# Shaping a minibinder against a gamma-glutamylcyclotransferase

The target, a *Streptomyces* gamma-glutamylcyclotransferase: MIEGPADDERPFFVYGTLRPGAYNHDRFLAGRIGTEADAVLHGAVLHDGPGYPYVVPAEEGRVVGTLLTPASGSYGELFGLLDRLELPVGYERVAMDVVRTGDGARVSAWVFLAAPDAPLGAVIESGDWFSRP

The starting minibinder, 89 residues long: MIKVREVKLKDGKILYLRVEKDPEDPNYVQAFFFKSEEDVDKPAPALIYMLLFLKSGEPLPVHKDDKDVDDDELMEIAIEKFKEIEEQQ

In silico complex, binder last:
Amino acid sequence: MIEGPADDERPFFVYGTLRPGAYNHDRFLAGRIGTEADAVLHGAVLHDGPGYPYVVPAEEGRVVGTLLTPASGSYGELFGLLDRLELPVGYERVAMDVVRTGDGARVSAWVFLAAPDAPLGAVIESGDWFSRP
Amino acid sequence: MIKVREVKLKDGKILYLRVEKDPEDPNYVQAFFFKSEEDVDKPAPALIYMLLFLKSGEPLPVHKDDKDVDDDELMEIAIEKFKEIEEQQ
Repeated sequence: MIEGPADDERPFFVYGTLRPGAYNHDRFLAGRIGTEADAVLHGAVLHDGPGYPYVVPAEEGRVVGTLLTPASGSYGELFGLLDRLELPVGYERVAMDVVRTGDGARVSAWVFLAAPDAPLGAVIESGDWFSRP
Repeated sequence: MIKVREVKLKDGKILYLRVEKDPEDPNYVQAFFFKSEEDVDKPAPALIYMLLFLKSGEPLPVHKDDKDVDDDELMEIAIEKFKEIEEQQ
């Protein structure tokens, strides 16, 4: 399907446990990230899950997240590690455009969306994992 | 290769463990912990997922919502159960 990252080192849009301030950010990403920027994914809805969230494409909606650009030389390792972390628990990696809030730029990013069999919970209306009830 | 076991944590909490060898890299084991036994046969709904590097025993990224659960305890249980399964092969 999608091959490795050879030609296009896309940043990653994260919306759950890997966001700055969430549990896995420092544990997992320390030393692997060059820049972090606030971003929004339009055309998607945030769902609760079994302790970590899922995102589903939708005609309307928005999801708040962080755009992570890998540190120099870290892209291949990070790409592989994120797949090993995310794919076993019901995510699919998809390229999508997100909007960086600081300057309004559209950025093509890797997003881990809900796979067809993902255990979706209730919609999180705010679109923001940190603002869930 | 895949077996599910009831595991009891030191604080008395009960979880259900599924351990799988990573098919692409034999140095890793994937451990899935569930709150409920009926969830363990489903494709993906782990409450806690750990990626374990067998050579070092150091835990890698963990998907979990319950910060009170001790990562070192979970890692030891997962490795022990993985070895038990290998010995029965």

The target's site combines nonpolar side chains (Phe28, Leu81, Leu85, Pro88, Val89) with the aromatic Tyr23 and Tyr52 and the charged Arg27, Arg32, Arg84 and Glu86. However reasonable they seem, all structures and binding effects here are computed, not measured. Each step alters the running best, initially the starting design, and is compared with it.

## 1. E24M

What happens when E24M puts methionine in a binder loop? The prediction is about level, and the change is not kept. Binder Glu24 only grazes target Arg84, so there is perhaps little to lose, though the variant's placement is uncertain.

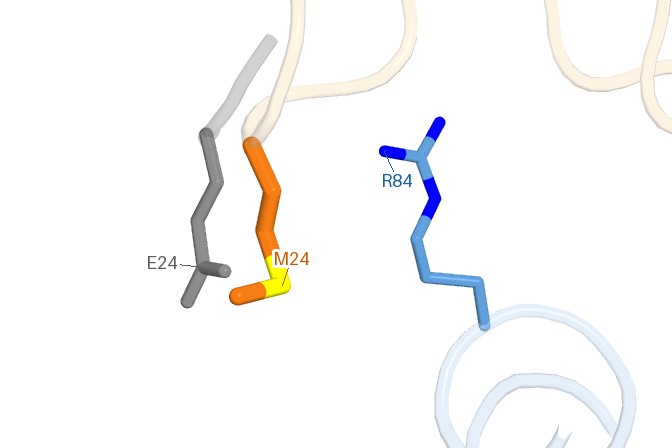
E24M beside target Arg84, with the old side chain gray, the new one orange and the target blue. Throughout, dashed lines are the polar contacts of just the one model drawn; the text goes by what most predictions agree on, which may be fewer bonds.

## 2. P61W

How does a bulky ring fare in the binder's fifth strand? P61W is a poorer predicted binder. Pro61 rests against target Phe28 and Leu85. Tryptophan may need more room than this spot offers, but no reliable pose confirms that.

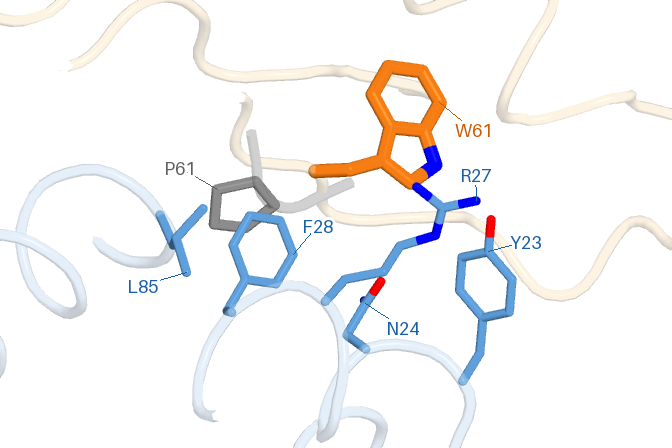
P61W among target Tyr23, Asn24, Arg27, Phe28 and Leu85.

## 3. H63G

What if H63G removes a side chain from the same strand? The variant comes out behind in the prediction and cannot be placed with confidence. Binder His63 nestles against target Tyr52, Leu85 and Val89 and hydrogen-bonds to Glu86. Glycine has no side chain for either job.

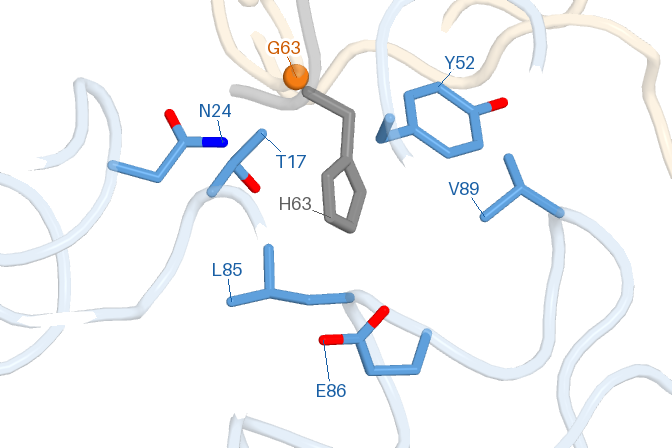
H63G with target Tyr52, Leu85, Glu86 and Val89.

## 4. H63L

And leucine there? H63L is also a poorer predicted binder, with an uncertain pose. Leucine could supply nonpolar bulk but cannot hydrogen-bond to target Glu86, which suggests that packing alone is insufficient.

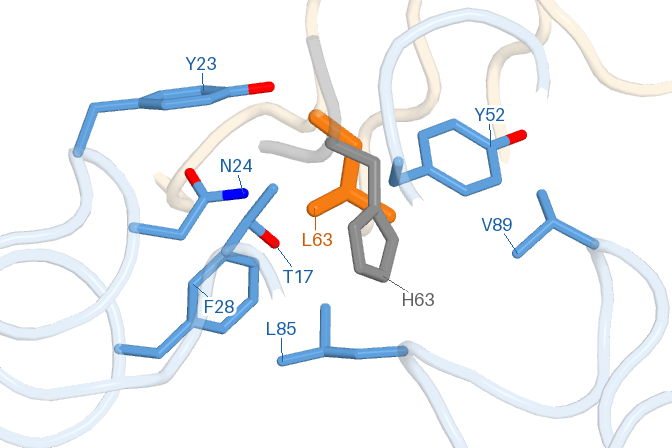
H63L near target Asn24, Tyr52, Leu85 and Val89.

## 5. L47Q

What does L47Q do by making a binder loop more polar? It falls behind in the prediction. Leu47 only brushes target Pro50 and Tyr52, and the variant has no dependable pose, so the contacts leave this loss unexplained.

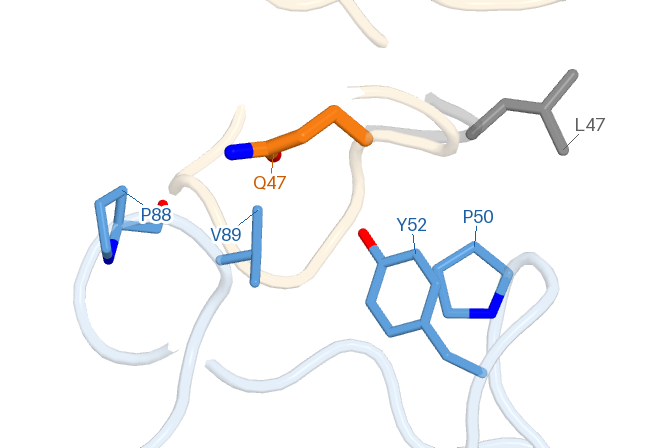
L47Q laid onto the earlier design's pose, near target Pro50, Tyr52, Pro88 and Val89.

## 6. L47F

How does phenylalanine compare at that position? L47F gives a poorer predicted binder, again without a settled pose. Both a polar and a larger nonpolar replacement lose, so leucine's shape may matter, perhaps within the binder itself.

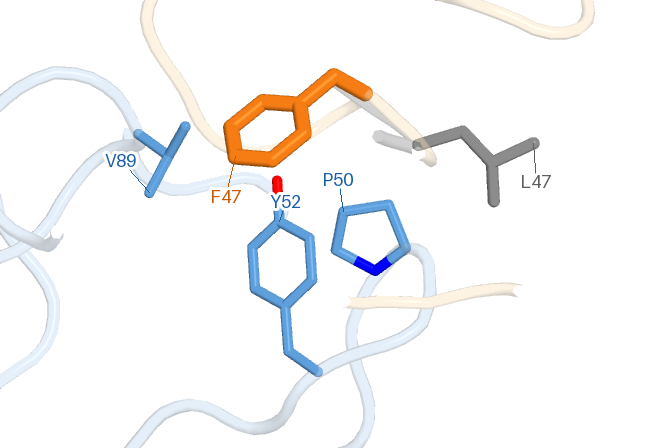
L47F laid onto the earlier design's pose, near target Pro50, Tyr52 and Val89.

## 7. D71T

What follows when D71T removes a charge from the binder's helix? The prediction puts it behind. Asp71 hydrogen-bonds to target Tyr23 and forms a salt bridge with Arg27. The new arrangement is unresolved, but neutral threonine cannot replace that charge pairing.

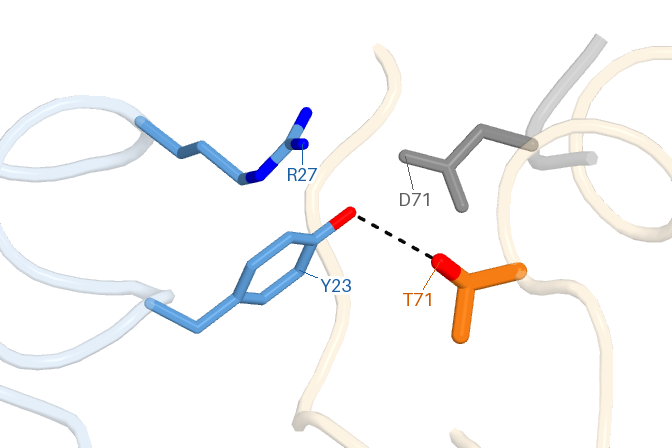
D71T with target Tyr23 and Arg27.

## 8. P43K/Y49I

What about P43K/Y49I, in a binder loop and the fourth strand? The pair makes a poorer predicted binder. Pro43 lies against target Asp117, while binder Tyr49 hydrogen-bonds to the backbone of target Arg84 and touches Leu85, Pro88 and Val89. Losing tyrosine's ring and hydroxyl may hurt, but the pose is unclear and neither change is tested alone.

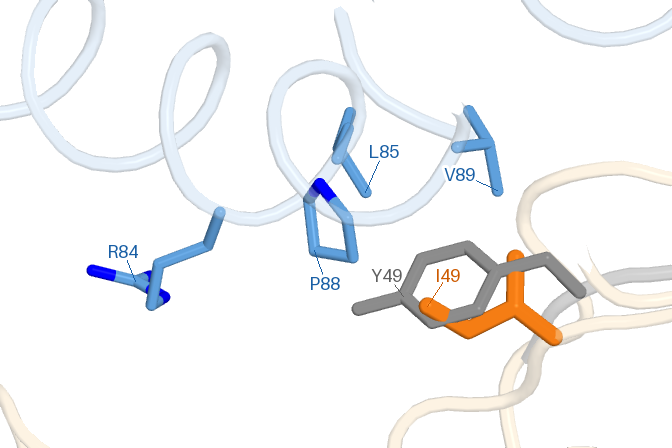
Y49I with target Arg84, Leu85, Pro88 and Val89.

## 9. H63Y

How does H63Y fare, trading one ring for another? It comes out behind in the prediction, with no trustworthy pose. Tyrosine may be too long to reproduce histidine's bond to target Glu86. The starting design remains the running best.

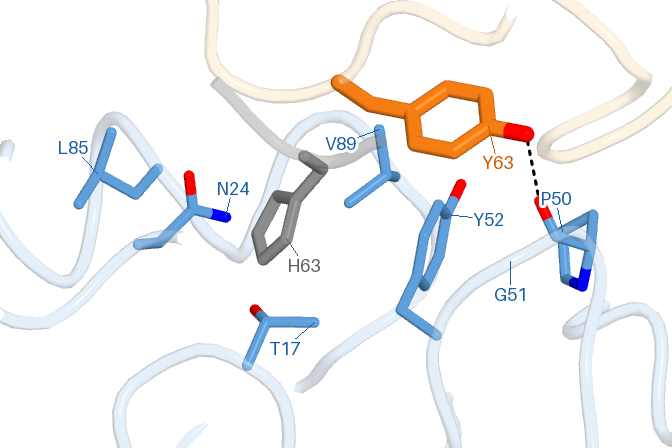
H63Y near target Pro50, Gly51, Tyr52, Leu85 and Val89.

## 10. P61G

What if the fifth strand's proline becomes glycine? P61G is a far better predicted binder and becomes the running best. Gly61 only skims target Asn24, Phe28 and Leu85, so its own contacts hardly explain the gain.

Elsewhere, binder Asp22 gains packing against target Arg84, and binder Tyr28 against target Leu81 and Arg84. Binder Ala46 loses its backbone hydrogen bond to target Tyr52, and binder Tyr49 loses its bond to target Arg84 and its packing against Leu85. A smaller, more flexible residue plausibly lets the binder settle differently, which also fits tryptophan's loss.

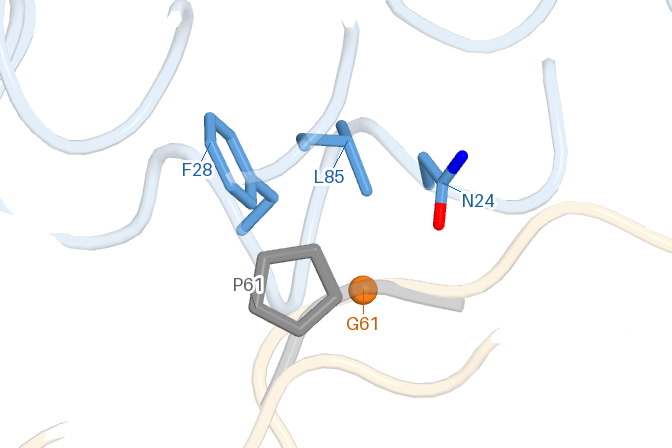
P61G with target Asn24, Phe28 and Leu85.

## 11. D25E/D65V

What comes of replacing two loop aspartates with D25E/D65V? The pair comes out ahead in the prediction and is carried forward. Binder Asp25 scarcely reaches target Arg84, whereas the longer glutamate lies against it. Binder Asp65 grazes target Pro50 and Gly51, whereas valine packs against the nonpolar Pro50 ring.

Binder Leu52 also gains contact with target Leu81, binder Glu58 pairs with target Arg32, and binder Pro59 shifts from target Arg27 to Phe28. Binder Leu60 loses its backbone hydrogen bond to target Phe28. The credit cannot be divided between the changes.

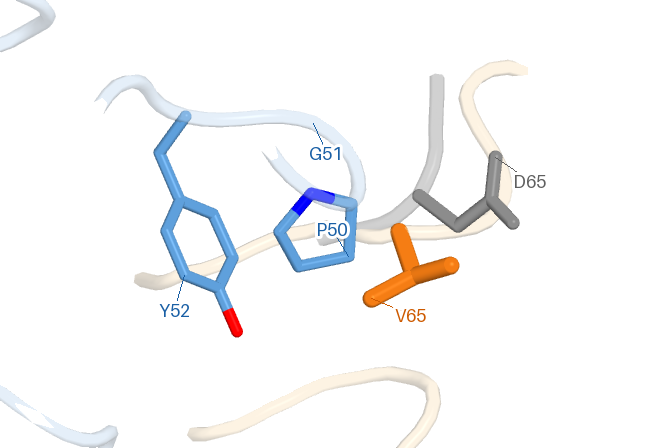
D65V with target Pro50, Gly51 and Tyr52.

## 12. L52N

How does an amide fare in the binder's fourth strand? L52N is a far poorer predicted binder. Leu52 covers target Leu81, Arg84 and Leu85, while asparagine instead hydrogen-bonds to the Arg84 backbone. Binder Met50 also moves from target Val89 to Pro88. The new bond apparently cannot repay the lost hydrophobic packing.

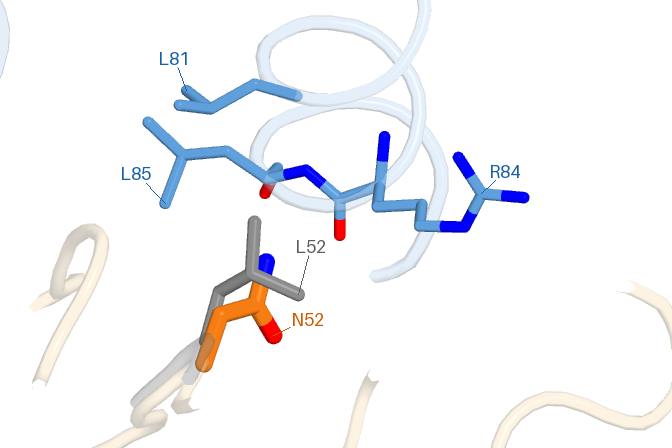
L52N with target Leu81, Arg84 and Leu85.

## 13. E58Q

What happens when E58Q neutralizes a binder loop residue? The prediction is essentially unchanged, so Glu58 stays. Its salt bridge with target Arg32 gives way to a glancing contact, while binder Asp71 regains a bridge to target Arg27. One may offset the other.

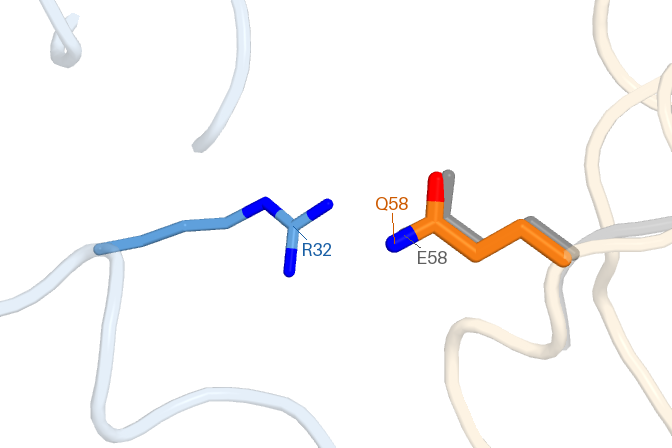
E58Q beside target Arg32.

## 14. P45E

And if P45E adds a charge to another binder loop? This is a better predicted binder and the new running best. Pro45 leans on target Pro119, whereas glutamate just brushes Asp117. Binder Val65 gains packing against target Tyr52, and binder Met50 loses contact with target Val89. With no new salt bridge, a freer loop is one possible explanation.

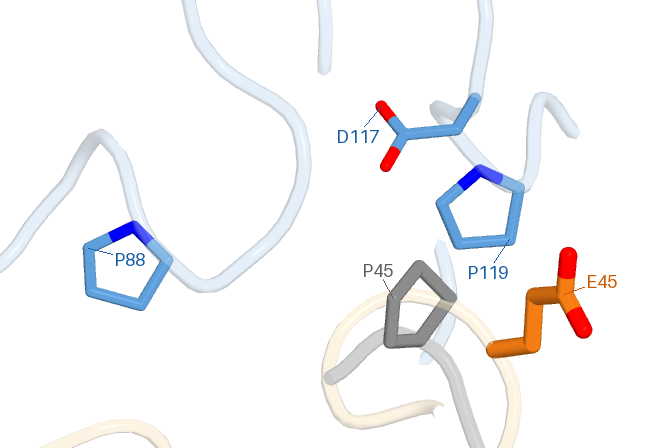
P45E with target Pro88, Asp117 and Pro119.

## 15. H63K/M75E

What does H63K/M75E do by charging the binder's fifth strand and helix? It roughly ties in the prediction and is not kept. Lys63 retains histidine's packing against target Tyr52, Leu85 and Val89, but trades hydrogen bonds to Glu86 and the Leu85 backbone for a salt bridge with Glu86. Binder Glu75 pairs with target Arg27, replacing methionine's packing against Arg27 and Phe28. Nearby contacts shift too, and the tie could conceal opposing effects.

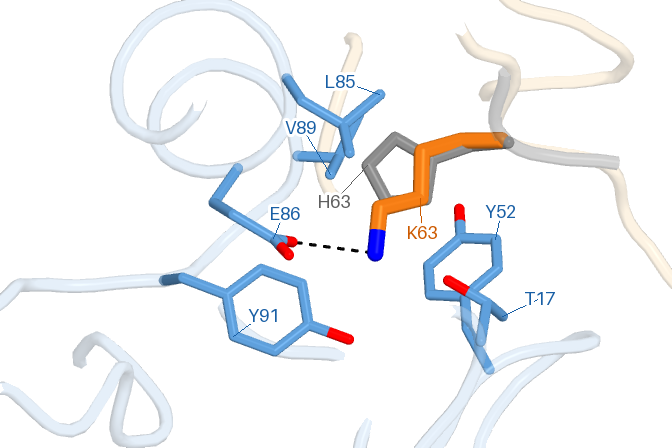
H63K with target Tyr52, Leu85, Glu86, Val89 and Tyr91.

## 16. P59Y/K67R

How do the loop changes P59Y/K67R fare? They come out behind in the prediction. Binder Pro59 sits against target Phe28, while tyrosine packs against and hydrogen-bonds to Arg27. Binder Lys67 grazes target Gly51, while arginine finds no lasting partner. Despite some gains nearby, binder Leu52, Glu58 and Val62 lose their contacts with target Leu81, Arg32 and Phe28, respectively. Those losses may explain the result, though neither change can be blamed alone.

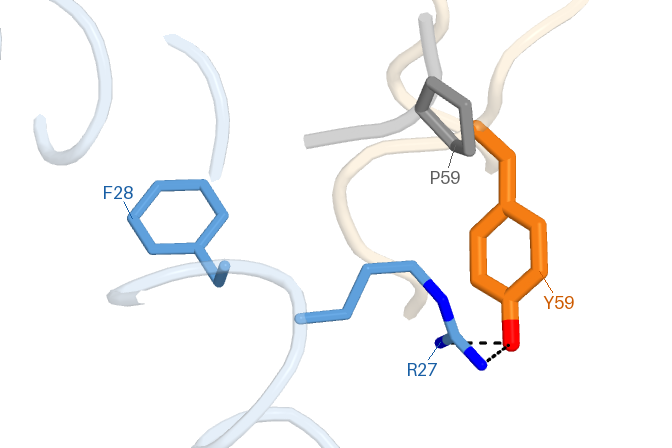
P59Y with target Arg27 and Phe28.

## What this target wants

The overall best carries D25E/P45E/P61G/D65V and is a far better predicted binder than the start, with a confidently modelled interface.

Its sequence: MIKVREVKLKDGKILYLRVEKDPEEPNYVQAFFFKSEEDVDKPAEALIYMLLFLKSGEPLGVHKVDKDVDDDELMEIAIEKFKEIEEQQ

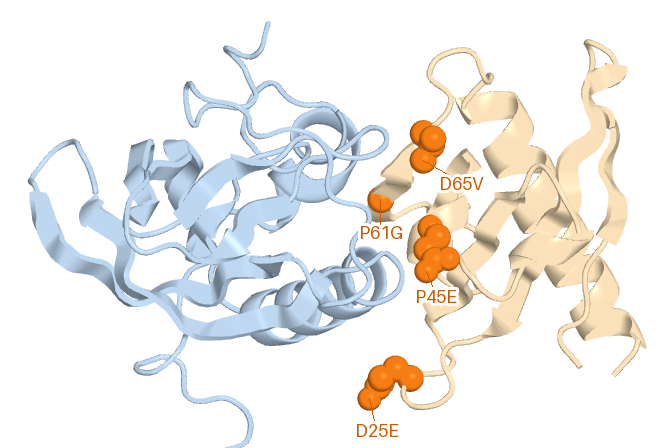
The final complex, with the target pale blue, the binder pale orange and side chains that differ from the start as orange spheres.

The predictions favor hydrophobic cover for target Leu81, Arg84 and Leu85, most clearly from binder Leu52, joined in the model by Tyr28, Met50 and Leu60. At binder position 63, they favor a side chain that both packs and bonds to target Glu86: histidine, or possibly lysine, tested only alongside M75E. They also favor binder Asp71 opposite target Tyr23 and Arg27, and leucine at binder position 47.

Around these anchors, the preferred binder has glycine at 61, glutamate at 45, and Glu25 together with Val65. The predictions argue against bulk at 61, a small polar residue at 52, losing the charge at 71, and glycine, leucine or tyrosine at 63.